The target is a GreA/GreB family elongation factor from Pseudomonas.

Target sequence: MSQAPVDKQLIARQVVEQLGTDLLAAEQAARVAHETATHEENIAENKYDTLGLEAAYLAAGQARRVEEIGLSLRAWRQLQLRPYDKALGIRLSALVLVADENGHEQWLFLGPEGAALKIHIQQQAILVLSPHAPLGQRLLGRHPGDEIELTVAGRVHHHEIIAAY

Starting nanobody, numbered sequentially rather than by an antibody scheme: QVQLVESGGGLVQAGGSLRLSCAASGFTGRILYMAWYRQAPGKEREWVAAITTNGDYRKYADSVKGRFTISRDNAKNTVYLQMNSLKPEDTAVYYCYVDNNTDYWGQGTQVTVSA

Modelled complex:
Amino acid sequence: MSQAPVDKQLIARQVVEQLGTDLLAAEQAARVAHETATHEENIAENKYDTLGLEAAYLAAGQARRVEEIGLSLRAWRQLQLRPYDKALGIRLSALVLVADENGHEQWLFLGPEGAALKIHIQQQAILVLSPHAPLGQRLLGRHPGDEIELTVAGRVHHHEIIAAY
Amino acid sequence: QVQLVESGGGLVQAGGSLRLSCAASGFTGRILYMAWYRQAPGKEREWVAAITTNGDYRKYADSVKGRFTISRDNAKNTVYLQMNSLKPEDTAVYYCYVDNNTDYWGQGTQVTVSA
């Protein structure tokens, strides 16, 4: 019937590459923060205990960041790419075209948690959403032709689902 | 190891009520999306209701709005479908569905609504 205008495998690959880059950066930041927190001069004195304690808080935050990206990367690597099925409606891995009230079209890709970014493939801008984002939540189970409403800053915005793959 | 176990189906007269349950086990991590689908004889499977992980977003097919309520017990990874004011056209096999990087389906539970 209809074939996606952009290869969904390329979308998933770009997201995995970006998460991998983010993970490496987060790992390096965590190593630096850990080394600062465990350095003898940052542990030793009352006045300097504040510097050591602050470094320990930063190191813990960086460790959580590393873990979060790792979980996201695992989820994205395990994602099964599934075509749109009219009996099921929109699911994870869907590539969806929506239009706003002004007719402006936007390509969306609904992925697992941990990625919210814009990517470009073959001159198509694609906004990657998670199912926890407001727009992502409203897409689940919907069909082309459906209208969805989103309230932002007290104002209701309408979108129409044009196509799904 | 992943299992979805539906219960609560049965025979009921029009106007009656049933409560379906679906217990999910064997999943690692957070289940993002749980839903009920149904399939009547000779028809395609259709979406009925869905609930997100924390229960703050719930959606219903137009044919069941106001009559069915979906809810979730996150501690038990169990989703419920309270079906009130049942009609003969609600007769179907009801399937529990989980989207967790791929599709997971229960075995289905029969709901029969007699006139």
């Amino acid at each position: 019937m209809s074939q996606a205008p952009v290869d969904k495998q390329l979308i998933a690959r770009q997201v995995v590459e970006q998460l991998g880059t983010d993970l490496l950066a987060a790992e390096q930041a965590a190593r630096v923060a850990h080394e600062t927190a465990t350095h003898e001069e940052n542990i030793a004195e009352n006045k300097y205990d504040t510097l050591g304690l602050e470094a320990a808080y930063l190191a813990a935050g960086q460790a959580r960041r590393v873990e979060e990206i790792g979980l996201s990367l695992r989820a994205w690597r395990q994602l099964q790419l599934r075509p749109y099925d009219k009996a099921l409606g929109i699911r994870l891995s869907a590539l969806v075209l929506v239009a706003d009230e002004n007719g402006h079209e936007q390509w969306l890709f609904l992925g697992p948690e941990g990625a919210a970014l814009k990517i470009h493939i073959q001159q198509q801008a694609i906004l990657v959403l998670s199912p926890h984002a407001p727009l992502g939540q409203r897409l689940l189970g919907r069909h082309p032709g459906d209208e969805i409403e989103l309230t932002v800053a007290g104002r209701v915005h309408h979108h129409e689902i044009i196509a799904a793959y | 190891q992943v299992q979805l176990v539906e219960s609560g189906g049965g025979l009921v007269q029009a106007g009656g009520s049933l409560r379906l349950s679906c217990a999910a086990s064997g999943f690692t991590g957070r289940i993002l999306y749980m839903a009920w689908y149904r399939q009547a004889p000779g028809k395609e499977r259709e979406w009925v209701a869905a609930i997100t992980t924390n229960g703050d977003y719930r959606k219903y097919a137009d044919s069941v709005k106001g009559r069915f309520t979906i809810s979730r017990d996150n501690a038990k990874n169990t989703v419920y479908l309270q079906m009130n004011s049942l009609k003969p056209e609600d007769t179907a096999v009801y399937y529990c569905y989980v989207d967790n990087n791929t599709d997971y389906w229960g075995q289905g539970t029969q709901v029969t609504v007699s006139a």

Every structure here, and every gain, loss or neutral effect, is computed rather than measured.

The first variant pairs Y33->P in CDR1 with N101->Q in CDR3, and its complex is predicted to be far less stable than the starting one. In the starting design, Y33 rests against target L140, while N101 touches target L79 and hydrogen-bonds through its backbone to target Q80 and R82. The variant cannot be placed reliably, so there are no new contacts to compare. Proline may distort CDR1, but either edit could be responsible. The starting sequence remains the working design.

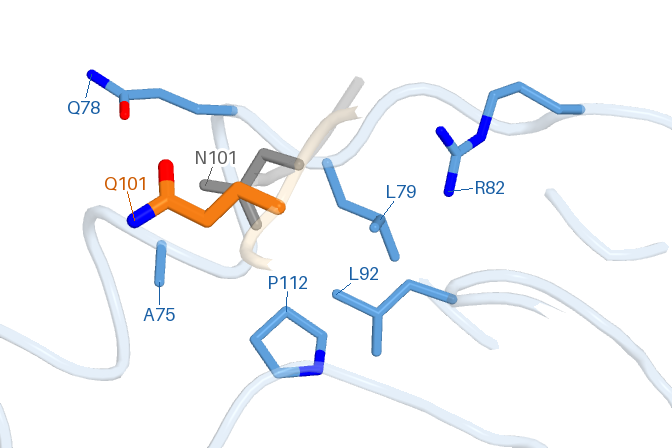
Binder edit N101->Q, with the old side chain gray, the new one orange, and target residues including L79 and R82 blue. Only one of the repeated predictions is pictured each time, with dashes for its possible hydrogen bonds; the text counts only contacts that most of the models share.

Next comes N101->V alone, and the predicted verdict is a gain. Valine gives up the bond to target R82 but keeps the backbone pairing with Q80, and its packing spreads from target L79 to the helix residues A75 and Q78. A compact, nonpolar side chain seems to suit this patch better than an amide. This becomes the working design.

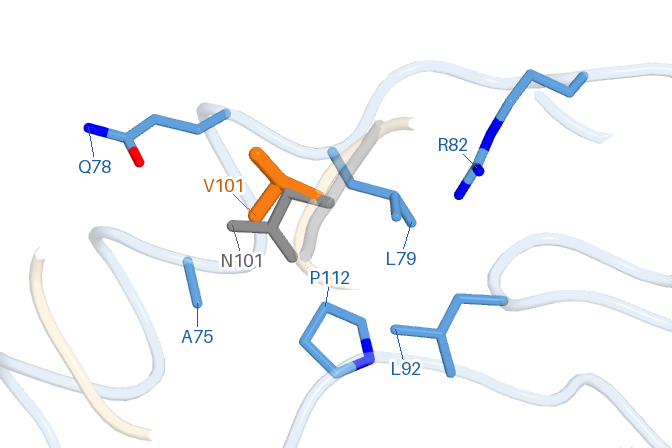
Binder edit N101->V beside target A75, Q78 and L79.

The variant with Y33->D and V101->L is modelled as a far weaker binder than the working design. Leucine keeps valine's contacts and adds target P112, and D33 still touches target L140, so the contacts do not explain the loss. Putting a charge against that nonpolar leucine may be costly, though the edits cannot be separated. Neither is kept.

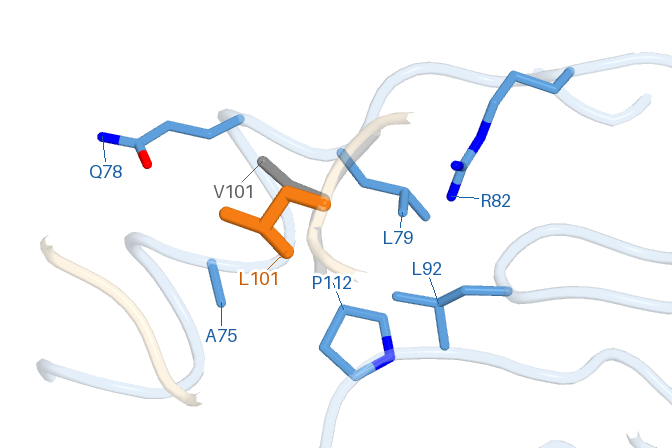
Binder edit V101->L beside target A75, Q78, L79 and P112.

Carrying Y33->N and the CDR2 edit T53->N, the nanobody is expected to bind more weakly. N33 still meets target L140, while position 53 goes from grazing target H132 to grazing P131, Q137 and L140 as well. Binder D56 gains a salt bridge to target R138, but perhaps this cannot make up for the missing aromatic ring. Both edits are dropped.

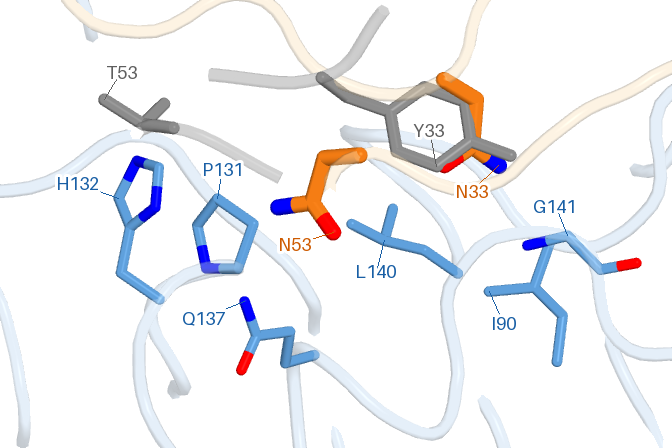
Binder edits Y33->N and T53->N near target P131, H132, Q137 and L140.

Given R30->N in CDR1, predicted binding stays about level. A salt bridge with target E113 becomes a hydrogen bond and a packing contact with the same residue, suggesting that the positive charge is dispensable in this pose. The working design keeps R30.

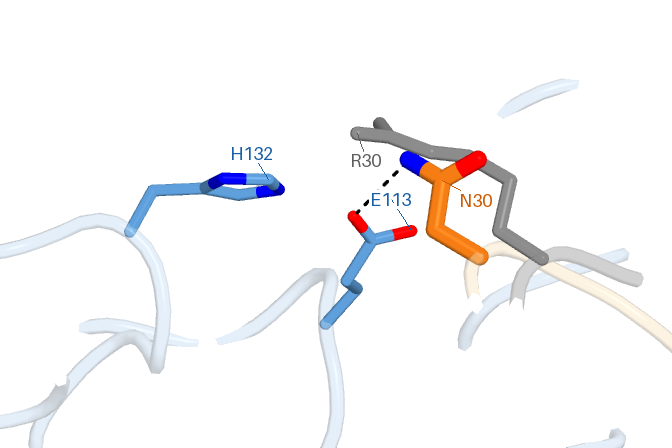
Binder edit R30->N with target E113 and H132.

If the binder takes on Y97->F at the base of CDR3, its engagement is predicted to improve. Tyrosine only brushes target R82 and R91, whereas phenylalanine settles against target L88, and the binder shifts position. Binder Y33 leaves target L140 to pack against L88 and hydrogen-bond to its backbone, a bond that binder Y37 gives up. Framework W47 also reaches target A87. Removing the hydroxyl plausibly lets the ring sit against the nonpolar face of this target loop. F97 joins the working design.

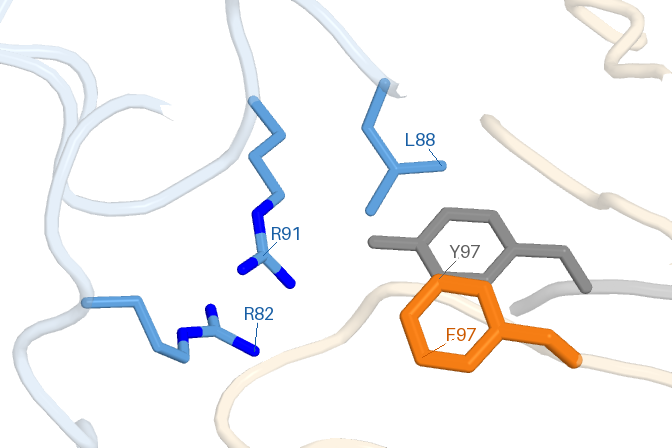
Binder edit Y97->F among target R82, L88 and R91.

Assuming the binder acquires L32->E in CDR1 and T102->V in CDR3, the modelled complex is more stable. Glutamate keeps leucine's packing against target P131 and H132 and adds a hydrogen bond to H132. Position 102 only skims target Q78, Q80 and R82 either way, while binder Y33 gains contact with target R91. The new hydrogen bond is a tempting explanation, but neither edit is tested alone. Both are carried forward.

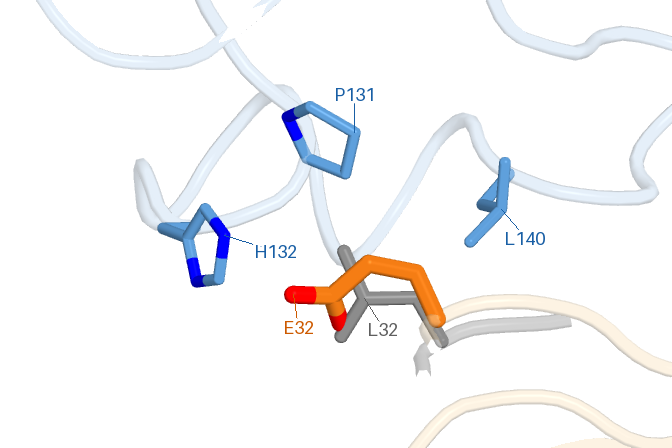
Binder edit L32->E near target P131, H132 and L140.

For V102->R, the computed verdict is a loss. Arginine reaches target Q80 more fully than valine does, but binder Y33 loses target R91, and binder D99 loses its hydrogen bond to the backbone of target L92. A bulky positive side chain near target R82 may unsettle the loop. V102 stays.

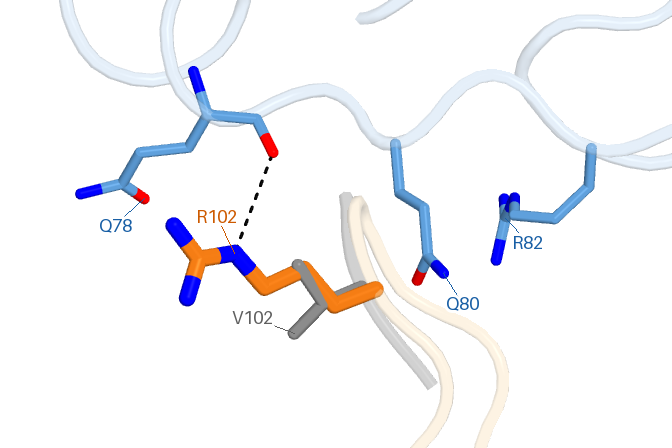
Binder edit V102->R beside target Q78, Q80 and R82.

The F97->S variant is predicted to bind far more weakly than the working design. Where the ring lay against target L88, serine makes no lasting contact. The pose changes, binder Y33 loses its bond to the L88 backbone, and binder E32 ends up near the like charge of target E113. The ring appears to hold the binder in register, and it is retained.

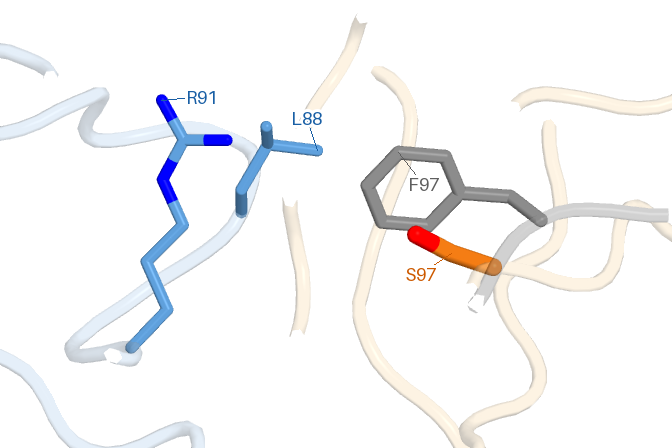
Binder edit F97->S with target L88 and R91.

With Y33->V, the binder is expected to be weaker. In the working design, this tyrosine spans target L88, R91, L140 and G141 and hydrogen-bonds to the L88 backbone. Valine only just reaches L88 and L140 and has no hydroxyl to offer, so nonpolar character alone seems insufficient. The edit is set aside.

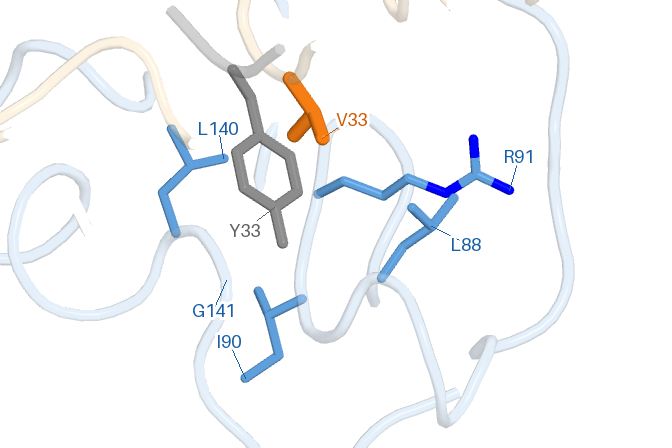
Binder edit Y33->V among target L88, R91, L140 and G141.

Computed binding, given N100->V in CDR3, drops sharply. The backbone hydrogen bond to target R82 survives, so this residue's own contact does not explain the result. Elsewhere, binder D99 loses its bond to target L92, and binder Y33 and K59 lose some packing. Asparagine tolerates backbone angles that branched valine resists, so loop shape may be the cause. N100 remains.

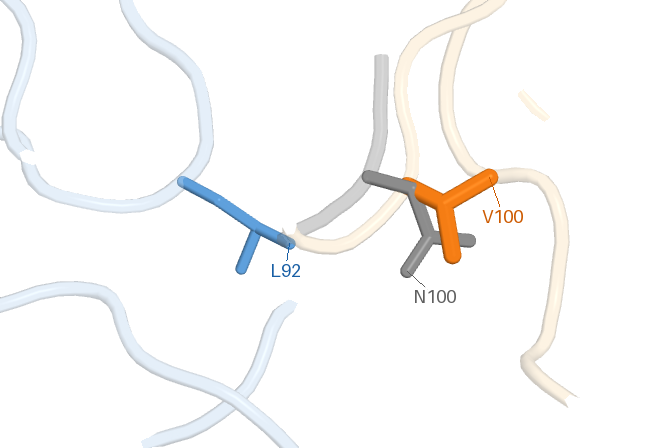
Binder edit N100->V near target L92.

If the binder takes on D103->G in CDR3, its engagement is predicted to be severely impaired. Aspartate forms salt bridges with target R82 and R91, whereas glycine offers only a backbone hydrogen bond to target Q80. Binder D99 also loses its bond to target L92. Lost charge pairing and a looser loop may both contribute. The working design is unchanged.

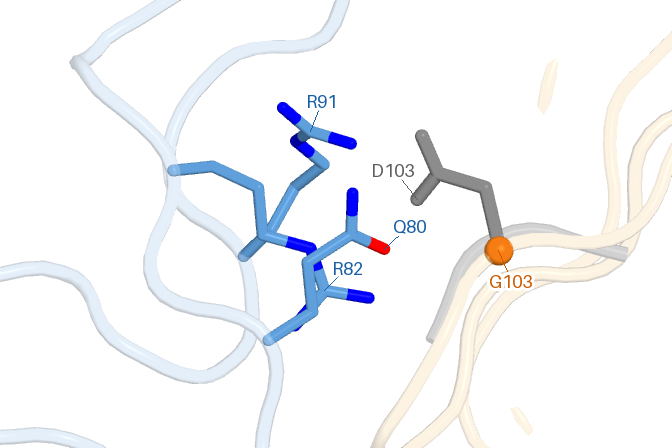
Binder edit D103->G with target Q80, R82 and R91.

Should the binder acquire E32->V and, in CDR2, T52->K, the complex is expected to be much less stable. Position 32 abandons target P131 and H132, hydrogen bond included, for L140. Lysine keeps threonine's contact with target L140 and adds a bond to its backbone, while binder Y37 loses target L88. The new contacts apparently do not repay the lost ones, though blame cannot be assigned to one edit. Both are discarded.

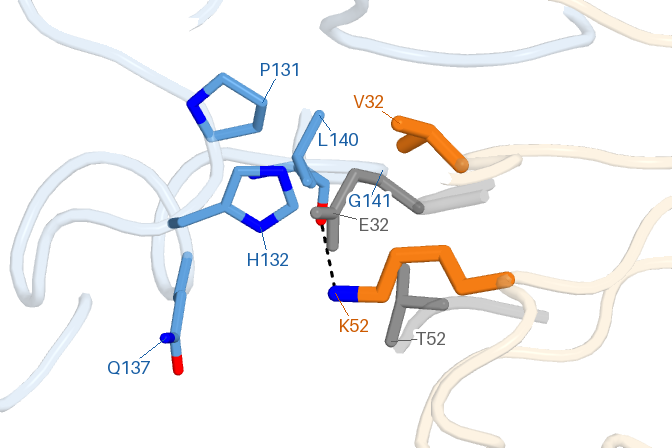
Binder edits E32->V and T52->K near target P131, H132 and L140.

For D99->R in CDR3, the predicted verdict is a large loss. Aspartate pairs with target R82 and R91 and hydrogen-bonds to the backbone of target L92. With arginine, no trustworthy arrangement of the complex emerges. Repulsion from those target arginines is the likely reason, and D99 is kept.

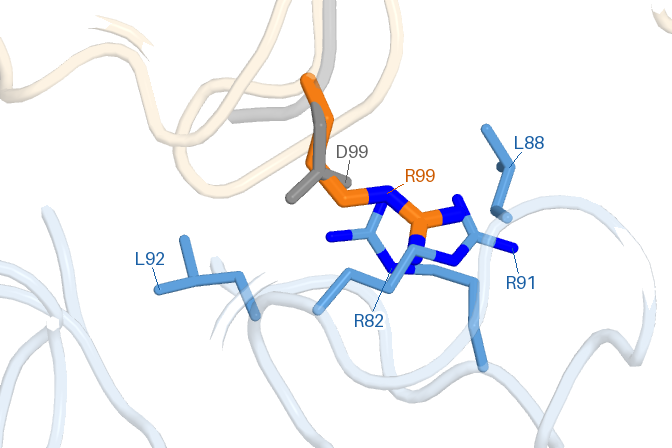
Binder edit D99->R, laid onto the working design's pose, with target R82, L88, R91 and L92.

The variant combining R30->G and D99->E is modelled as a much weaker binder. Glycine loses arginine's contact with target H132. Glutamate keeps the salt bridge to target R82 and the bond to L92, but touches R91 without forming a salt bridge. Side-chain length may therefore matter at position 99, although the glycine could also account for the loss. Neither edit is adopted.

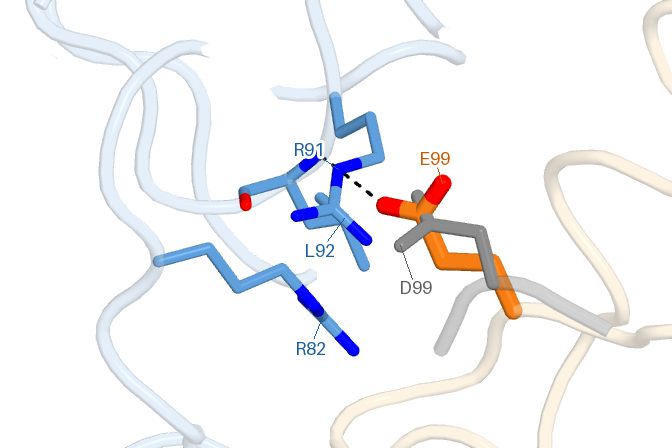
Binder edit D99->E with target R82, R91 and L92.

Carrying K59->D in CDR2 and D99->V, the nanobody is predicted to bind far more weakly. K59 hydrogen-bonds to target H143 and to the backbone of target A87, L88 and G141, and aspartate trades all of this for a salt bridge to target R142. V99 touches target L92 but cannot pair with R82 or R91. The binder shifts, and its Y33 loses target L88. Either edit could plausibly do the damage, and neither is kept.

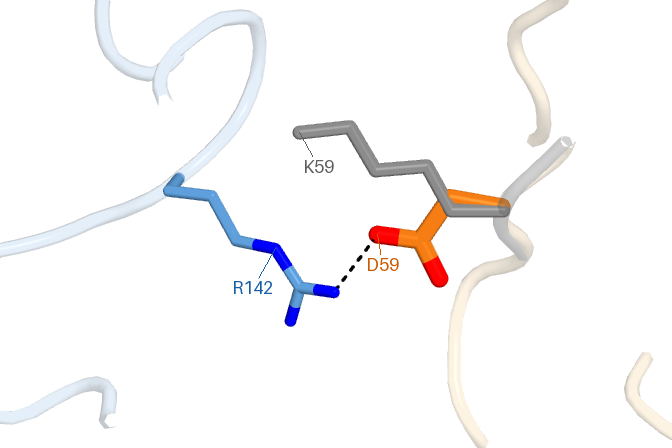
Binder edit K59->D near target R142, with the old binder laid onto the new pose.

The best design overall carries L32->E, Y97->F, N101->V and T102->V. It is predicted to bind far better than the start, and its interface is modelled with confidence.

Final sequence: QVQLVESGGGLVQAGGSLRLSCAASGFTGRIEYMAWYRQAPGKEREWVAAITTNGDYRKYADSVKGRFTISRDNAKNTVYLQMNSLKPEDTAVYYCFVDNVVDYWGQGTQVTVSA

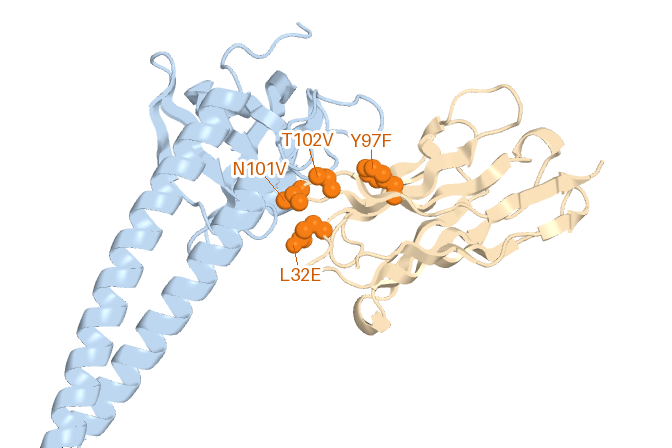
The final complex, with the target pale blue, the binder pale orange, and side chains that differ from the start as orange spheres.

The predictions favor a binder that meets target R82 and R91 with aspartates at positions 99 and 103. Around target L88, they favor phenylalanine at 97 and tyrosine at 33, which both packs and hydrogen-bonds, with binder Y37, W47 and K59 lying against the same loop. A compact nonpolar valine at 101 suits target A75, Q78 and L79, and asparagine is preferred to valine at 100. Glutamate at 32, facing target H132, and valine at 102 are favored as a pair.

The predictions argue against removing or reversing the CDR3 negative charges, replacing the rings at 33 or 97 with small side chains, and placing arginine at 102. New contacts are not enough on their own, since several variants gain them and still fare worse as the network around target L88, R91 and L92 loosens.